The starting design was a 122-residue nanobody (VHH), and the calculation found no reliable way for it to sit on its target, a DUF2249 domain-containing protein from an unclassified Mesorhizobium.

Starting nanobody: QVQLVESGGGMVQPGGSLRLSCAASGFTLSRRAMSWVRRAPGKGPEWVSTIIGEEAPTYYADSVKGRFTISRDNAKNTLYLQMNSLKPEDTALYYCARLTGLGARGRRYDHWGQGTQVTVSS

Target, possibly one domain of the full protein: MGGKSPANFNEEQQDEPYDVRRLHAARKQSAIMSMFDGLEPGQTFSVILDFDPGRLMRQCEASFAGDLVWVCLEIGPPEWLIEIGKRETAR

Predicted starting complex, target first:
């Protein structure tokens, strides 16, 4: 019992984070914004960034009238892991 | 190589206290969202507590609020769970786990420790 990893007990199916580190610098924010714009309220995704996320967060806030989901799961530098999305309770 | 090693479990009487430790290696603990998750005999995993980000906001399952405190020591790269006013229903194998997702779809983890047993009995 105790030696078995509980990784098999994730609450939902794991999706790999969207990793923008290999994209051209000029394309990183627009790629993430394209994914964000496509979300319905209540949906989120994870991203791996290698740049300060402050400008991206402001862009997400400006593009969505409801409550933004923004959770920093790994704090950089050198990399950030952010859960980004649209909260269902606000329109 | 990421490793999480829990310790500090044991047998304790109801009303007692225990502090669990989770020693992390291969990453900087204070930069990652982390949870404690427990599994009682014959049950599935139950989320207990989460600590997020540099400002370290903390969250707790209703069943443990006011009794359990999650914390970390950045110098020791170690996560803690202080458990007070323990009850028989707190008996479980306790794991620390590193979050890779936290949103409307629930909690997702990429690494787990082996767990440390807590037994609360008269």
């Amino acid at each position: 019992m105790g030696g078995k990893s509980p990784a098999n007990f994730n609450e939902e199916q794991q999706d790999e984070p969207y990793d923008v580190r290999r994209l051209h610098a000029a394309r990183k924010q627009s790629a993430i914004m394209s994914m964000f714009d496509g979300l319905e309220p209540g949906q989120t995704f994870s991203v791996i960034l290698d740049f300060d996320p402050g400008r991206l967060m402001r862009q997400c806030e400006a593009s969505f009238a409801g409550d933004l989901v923004w959770v920093c799961l790994e704090i950089g530098p050198p990399e950030w892991l952010i859960e980004i999305g649209k909260r269902e309770t606000a329109r | 190589q990421v490793q999480l090693v829990e310790s500090g479990g044991g047998m304790v009487q109801p009303g007692g206290s225990l502090r669990l430790s989770c020693a992390a290696s291969g990453f900087t603990l204070s930069r990652r969202a982390m949870s404690w998750v427990r599994r009682a005999p014959g049950k599935g995993p139950e989320w207990v507590s989460t600590i997020i980000g540099e400002e370290a906001p903390t969250y707790y399952a209703d069943s443990v609020k006011g009794r359990f405190t999650i914390s970390r020591d950045n110098a020791k790269n170690t996560l803690y769970l202080q458990m007070n006013s323990l009850k028989p229903e707190d008996t479980a194998l306790y794991y620390c786990a590193r979050l890779t997702g936290l949103g409307a779809r629930g909690r997702r983890y990429d690494h787990w420790g082996q767990g440390t047993q807590v037994t609360v009995s008269s």

Nothing was measured: the structures were computed, and each verdict on binding was predicted from the modeled interface. Residues were numbered sequentially along each chain, not by an antibody scheme. Each round applied its swaps to the incumbent, the best binder up to that point.

Round 1 made the swap L102->I in CDR3, which was predicted to strengthen binding and became the incumbent. Where the leucine version had no settled placement, I102 rested against V71 and E83, on strands of the target. The two side chains are equally large and both hydrophobic, so the gain probably came from shape: isoleucine branches at the beta carbon, right next to the backbone.

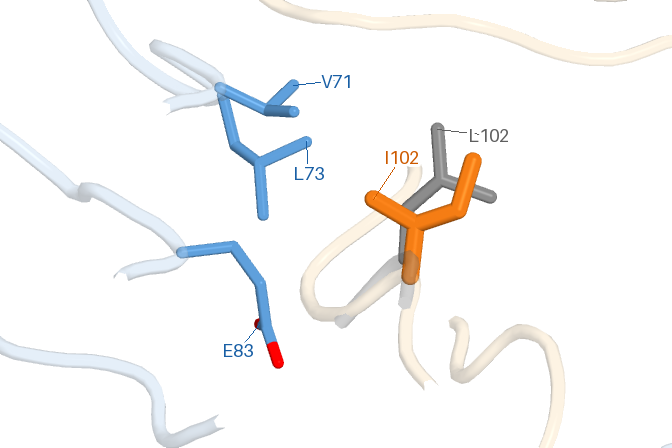
L102->I beside target V71, L73 and E83, with the old side chain in gray, the new one in orange and the target's residues in blue. Dashes in these pictures mark polar contacts in a single prediction; some don't hold up in repeat predictions, and the text doesn't count them.

Round 2 combined G103->L and G106->T in CDR3, and the calculation disfavored the pair. In the incumbent, G103 grazed target T44 and E83, and G106 grazed target E11. With both glycines replaced, the binder had no dependable pose. Added bulk or reduced backbone freedom could have been responsible, at either position, and the variant was dropped.

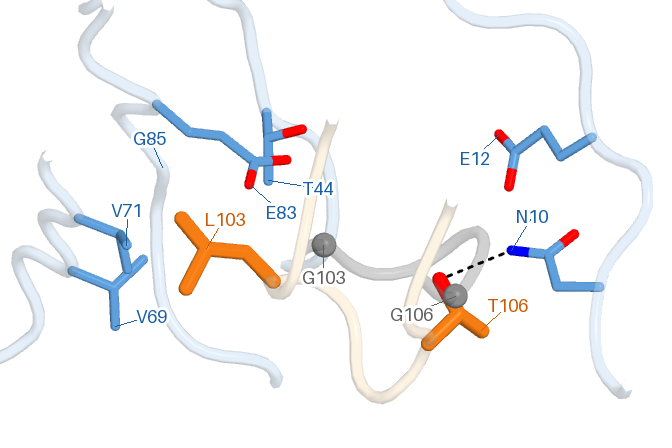
G103->L and G106->T, with target residues including N10, E12, T44 and E83.

In round 3, R31->Y in CDR1 and Y109->I in CDR3 were together predicted to weaken binding. Binder R31 had lain against target I75, sharing a backbone-to-backbone hydrogen bond with it, and had also bonded to the backbone of target P77. The backbone of binder Y109 had bonded to target N10. The variant could not be placed reliably, which left the cause unresolved, and the incumbent stayed.

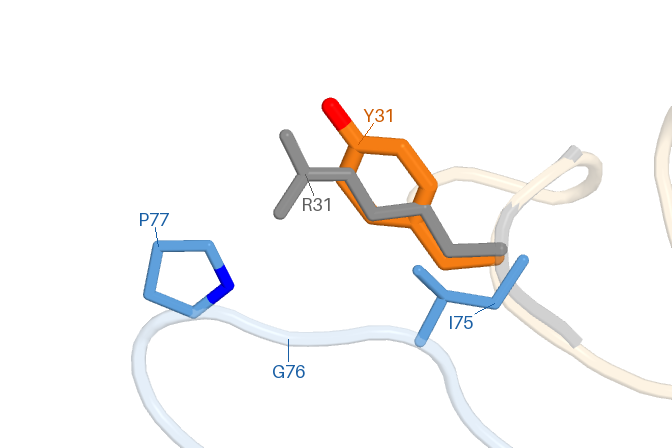
R31->Y overlaid on the earlier pose, near target I75, G76 and P77.

Round 4 tried T100->L in CDR3, and predicted binding was essentially unchanged. T100 had touched target L81, whereas L100 leaned on target P17. Elsewhere, binder L99 lost its packing against target L73, and binder I102 lost its packing against target E83. The larger side chain seemed to trade one set of contacts for another, and threonine was retained.

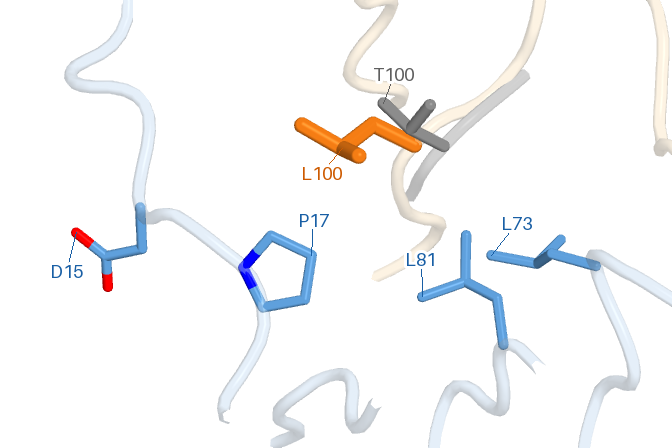
T100->L among target D15, P17, L73 and L81.

Round 5 paired R31->L in CDR1 with G101->K in CDR3, a combination strongly disfavored by the calculation. No convincing pose remained. Leucine has no side-chain hydrogen-bond donor to replace the link from R31 to the backbone of target P77. Lysine put a long, charged chain where G101 had only brushed target S46, L73 and E83. Either could have upset the fit, and neither was kept.

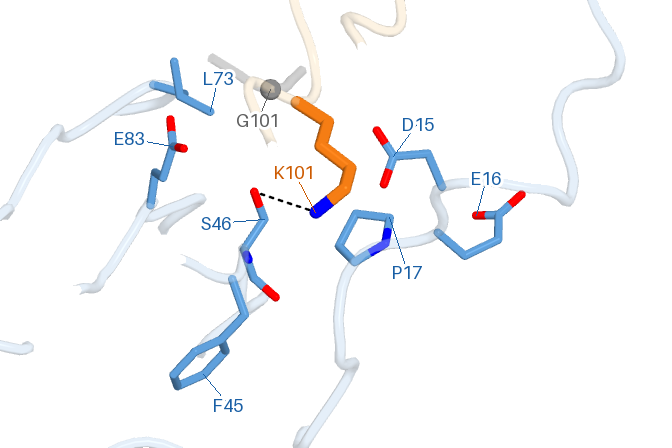
G101->K, with target residues including D15, S46, L73 and E83.

The swap in round 6, I102->N, was predicted to weaken binding sharply and was discarded. I102 had been seated on target V71 and E83, but with asparagine the whole binder lost its defined placement. Asparagine is similar in size yet polar, so it was probably a poor partner for the methyl groups of the target's valine.

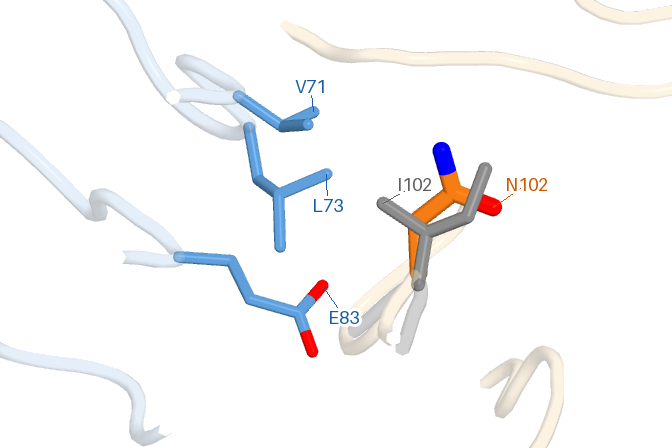
I102->N next to target V71, L73 and E83.

Round 7 brought R31->M in CDR1 and G53->L in CDR2, and the calculation disfavored them heavily. Binder R31 had held the target loop at I75 and P77, while binder G53 made only glancing contact with target C72 and I75. The variant had no trustworthy pose. Lost hydrogen bonding at position 31 and crowding at position 53 were both plausible causes. The incumbent stood.

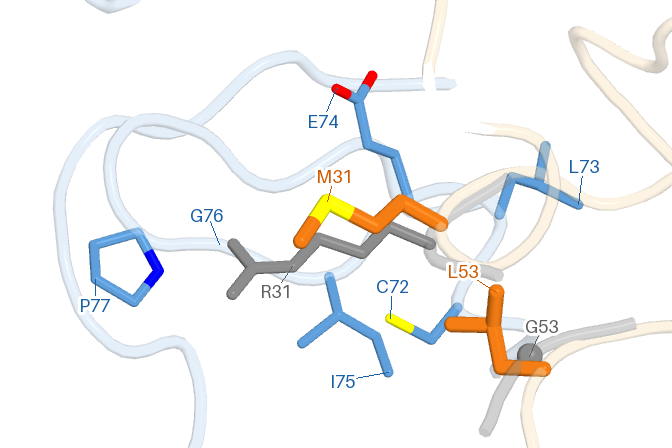
R31->M and G53->L along the target stretch from C72 to P77.

Round 8 tested I102->V, which made no appreciable difference to predicted binding. V102 kept the contact with target V71 but not the packing against target E83. Valine is one carbon smaller than isoleucine and shares its beta branch, which supported the idea that a compact, branched hydrophobe suited this spot. The incumbent kept I102.

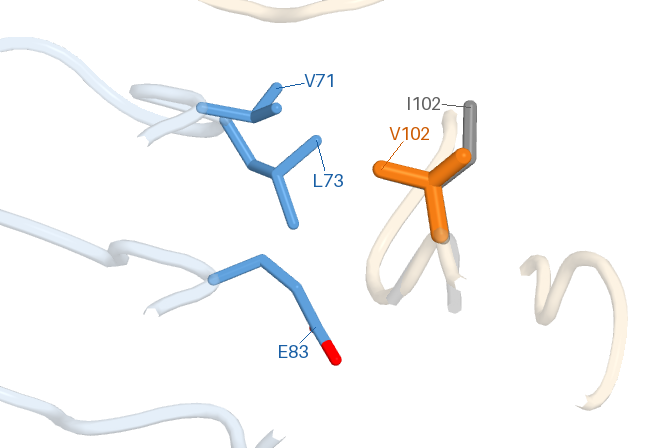
I102->V with target V71, L73 and E83.

In round 9, the CDR3 swaps G103->L and A104->F were predicted to strengthen binding greatly, and both entered the incumbent. The small original residues had only skimmed the target, G103 at T44 and E83, and A104 at G42 and T44. L103 now nestled against target T44, V69, V71, E83 and I84, with a backbone hydrogen bond to E83. F104 spread over target G42, T44, V69, G85, K86 and R87.

The pose also shifted. The backbone of binder T100 gained a hydrogen bond to target S46, binder R108 gained one to target T44, and binder H111 met target G3. Binder V37, I52 and L99 gave up their packing against target F9, V71 and L73, respectively. Covering the target's strands with large nonpolar side chains probably outweighed those losses. Since G103->L had also been in the disfavored pair of round 2, the accompanying swap evidently mattered.

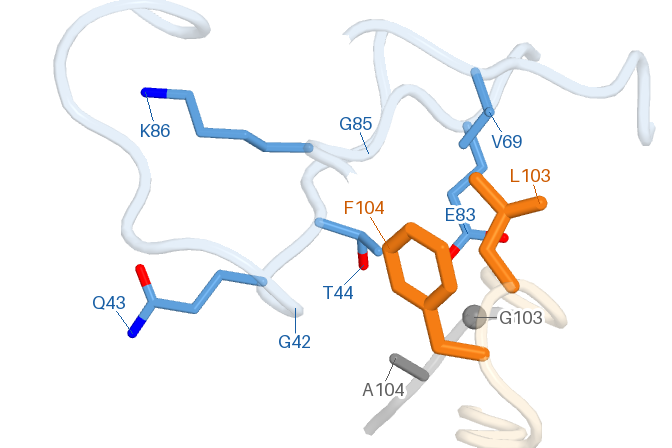
G103->L and A104->F, with the old binder overlaid on the new pose, near target G42, T44, V69, E83 and K86.

Round 10 introduced R32->Y in CDR1 and R108->Y in CDR3, which the calculation strongly disfavored. Binder R32 had formed a salt bridge with target E74, and binder R108 had formed one with target E83, along with its hydrogen bond to target T44. The variant found no settled pose and was set aside. Neutral tyrosines cannot form salt bridges, a likely explanation, although the cost of each swap was not separated.

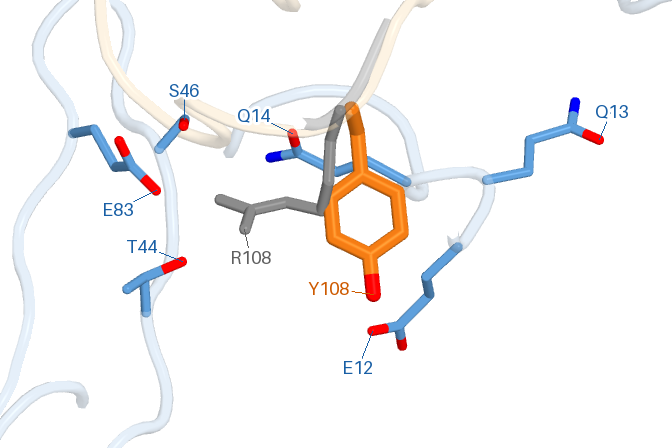
R108->Y overlaid on the earlier pose, with target residues including Q14, T44, S46 and E83.

For round 11, L103->N and Y109->H in CDR3 were predicted to weaken binding by a wide margin. L103 had covered the target patch around V69 and V71, and Y109 had rested on target E11. Afterward the binder could not be positioned with confidence. A polar amide on that valine-lined patch was a reasonable suspect, but the histidine may have contributed. Neither swap was carried forward.

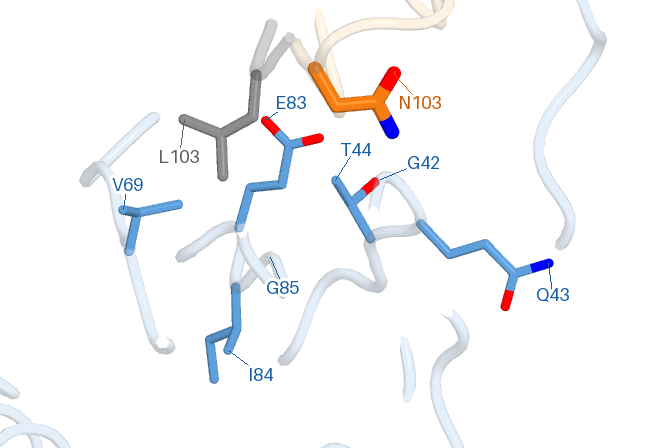
L103->N overlaid on the earlier pose, near target T44, V69, E83 and I84.

Round 12 joined R32->K with L103->M, and the result was strongly disfavored by the calculation. K32 preserved the salt bridge to target E74. M103 kept the leucine's contacts and also reached target W70 and G85. The losses lay elsewhere: binder R39 left target F9, binder F104 left target K86, and binder R108 no longer bonded to target T44. Contacts at the swapped positions did not explain so large a drop. The incumbent was unchanged.

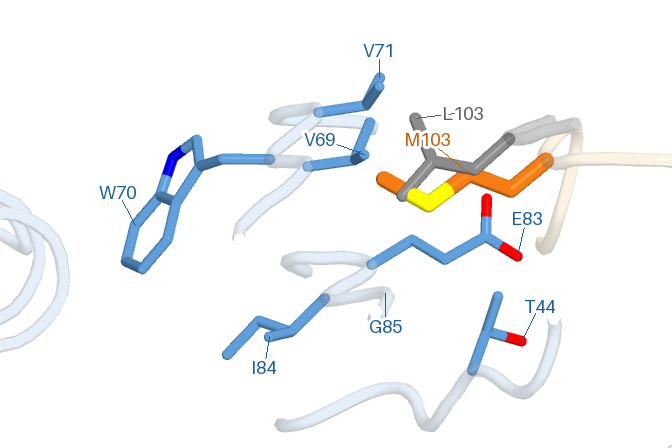
L103->M amid target residues including T44, V69, W70, V71 and G85.

With I102->L and F104->L in round 13, binding was predicted to weaken severely, and the pair was rejected. I102 had been lodged against target V71 and L73, its backbone bonded to target E83, while F104 covered the target surface around G42, V69 and K86. No reliable pose survived. This echoed the starting design, which also had leucine at 102, though losing the broad aromatic ring at 104 could have mattered as much.

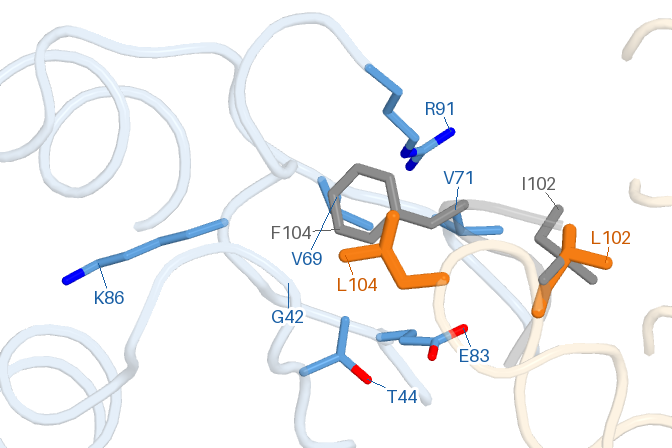
I102->L and F104->L, with target residues including G42, T44, V69, V71 and K86.

Round 14 made T100->L and R105->K in CDR3. The calculation favored the pair, which became the incumbent. T100 had touched target P17, with a backbone hydrogen bond to target S46. L100 kept both and added packing against target D15, S46 and L81, while binder R108 gained a hydrogen bond to target S46. Position 105 had no lasting target contact as either arginine or lysine.

The contacts pointed to the leucine filling more space, but the lysine's share was not isolated. T100->L had been neutral in round 4, so the pose adopted in round 9 may have given it a better seat.

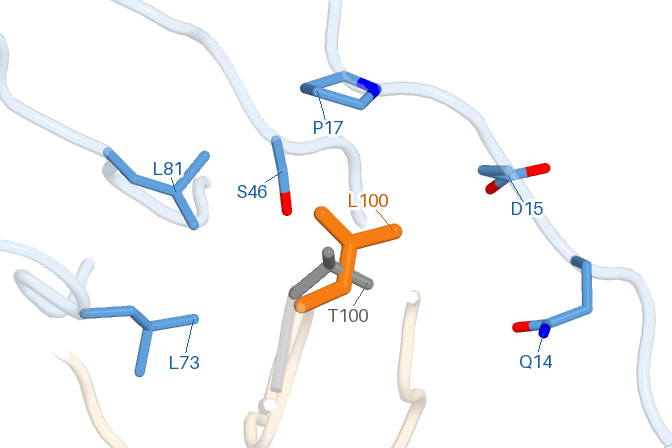
T100->L, with target residues including D15, P17, S46 and L81.

Round 15 tried I102->R, which was predicted to weaken binding substantially. R102 formed a salt bridge with target D15 and touched target E83, but gave up isoleucine's packing against target V71 and L73 and its backbone bond to E83. The pose moved, bringing new contacts from binder R31, L99 and G101 to target G76, L73 and S46, respectively. Meanwhile binder L100 lost its contact with target P17 and its backbone bond to target S46, and binder L103 came off target T44. The new charge pair apparently could not repay the disturbed packing, and I102 stayed.

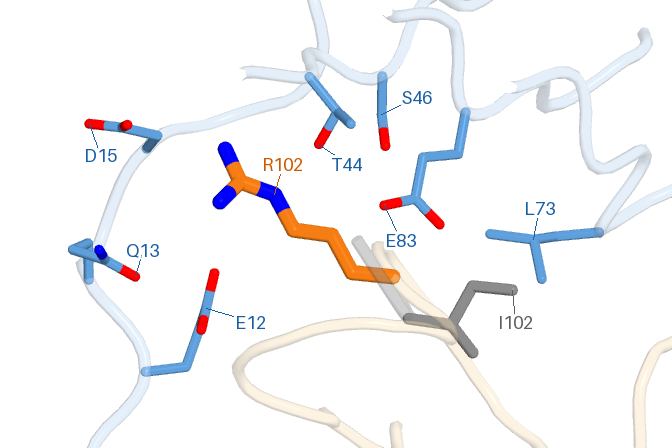
I102->R, with the old binder overlaid on the new pose, near target D15, S46, L73 and E83.

In round 16, the reversion L103->G was heavily disfavored by the calculation. Glycine merely brushed target T44 and E83, without the leucine's broad packing or its backbone bond. Binder L100 also lost target L81, binder F104 lost target G85, and binder R108 lost its bond to target T44. New contacts from binder E54 to target I75 and from binder R108 to target Q14 did not compensate. This single swap showed that L103 mattered in its own right, probably also by steadying its neighbors, and it was retained.

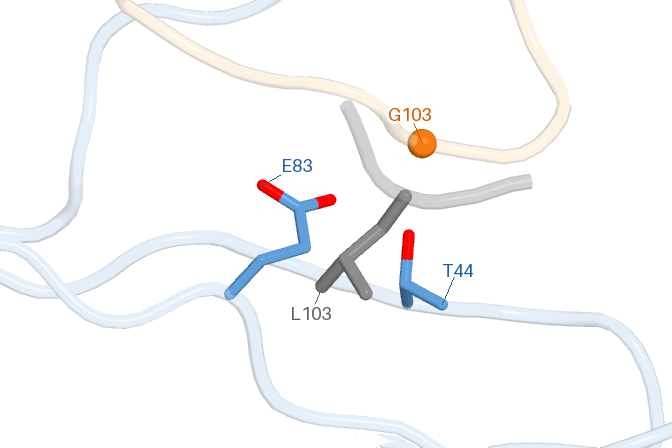
L103->G, with the old binder overlaid on the new pose, beside target T44 and E83.

Round 17 combined R32->K in CDR1 with I52->F in CDR2, and binding was predicted to weaken greatly. R32 had lain against target E74 in a salt bridge, and I52 had scarcely reached target C72. The variant had no credible pose and was not kept. Lysine had maintained that bridge in round 12, which hinted at crowding by the phenylalanine, but both variants containing K32 fared badly, so neither swap could be cleared.

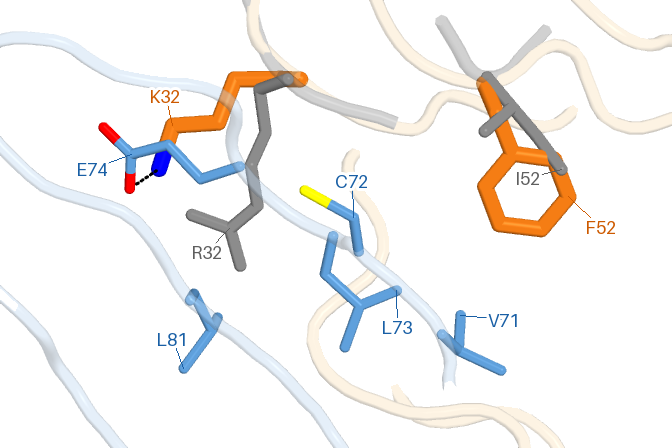
R32->K and I52->F near target V71, C72, L73, E74 and L81.

The best design overall was the incumbent from round 14, carrying T100->L, L102->I, G103->L, A104->F and R105->K. It was predicted to bind far more strongly than the start, with a confidently modeled interface.

Final nanobody: QVQLVESGGGMVQPGGSLRLSCAASGFTLSRRAMSWVRRAPGKGPEWVSTIIGEEAPTYYADSVKGRFTISRDNAKNTLYLQMNSLKPEDTALYYCARLLGILFKGRRYDHWGQGTQVTVSS

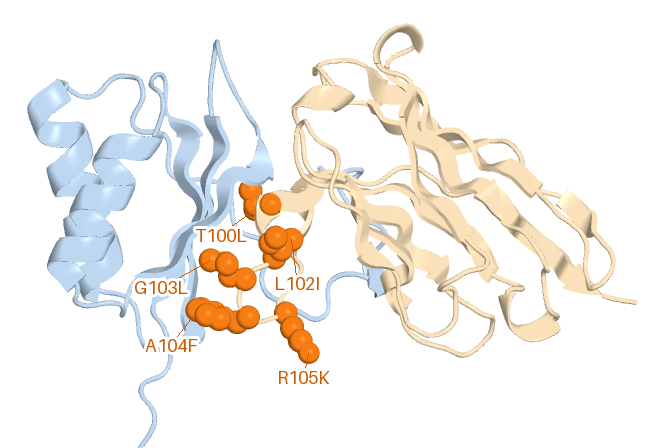
The whole final complex, with the target in pale blue, the binder in pale orange and the side chains that differ from the start as orange spheres.

Against this target, the predictions favored a hydrophobic CDR3 stretch laid across the strands and secured by backbone hydrogen bonds to target S46 and E83. Binder position 102 called for a beta-branched hydrophobe, isoleucine or, where tested, valine, against target V71. Position 103 did best with leucine over target T44, V69 and V71. Phenylalanine at 104 and leucine at 100 extended the packing on either side, though each was favored only as part of a pair.

Around that core, the favored designs kept binder R31 and R32 at target E74 and I75, and binder R108 at target E83, T44 and S46. The backbones of binder R31 and A33 paired with those of target I75 and L73, while binder framework residues V37, R39, P45, Y95 and W112 gathered around target F9. The calculation argued against leucine, asparagine or arginine at 102 and glycine at 103. On the weaker evidence of paired swaps, it also argued against replacing the interface arginines, using asparagine or methionine at 103, shrinking F104, or adding bulk at binder positions 52, 53, 101 and 106.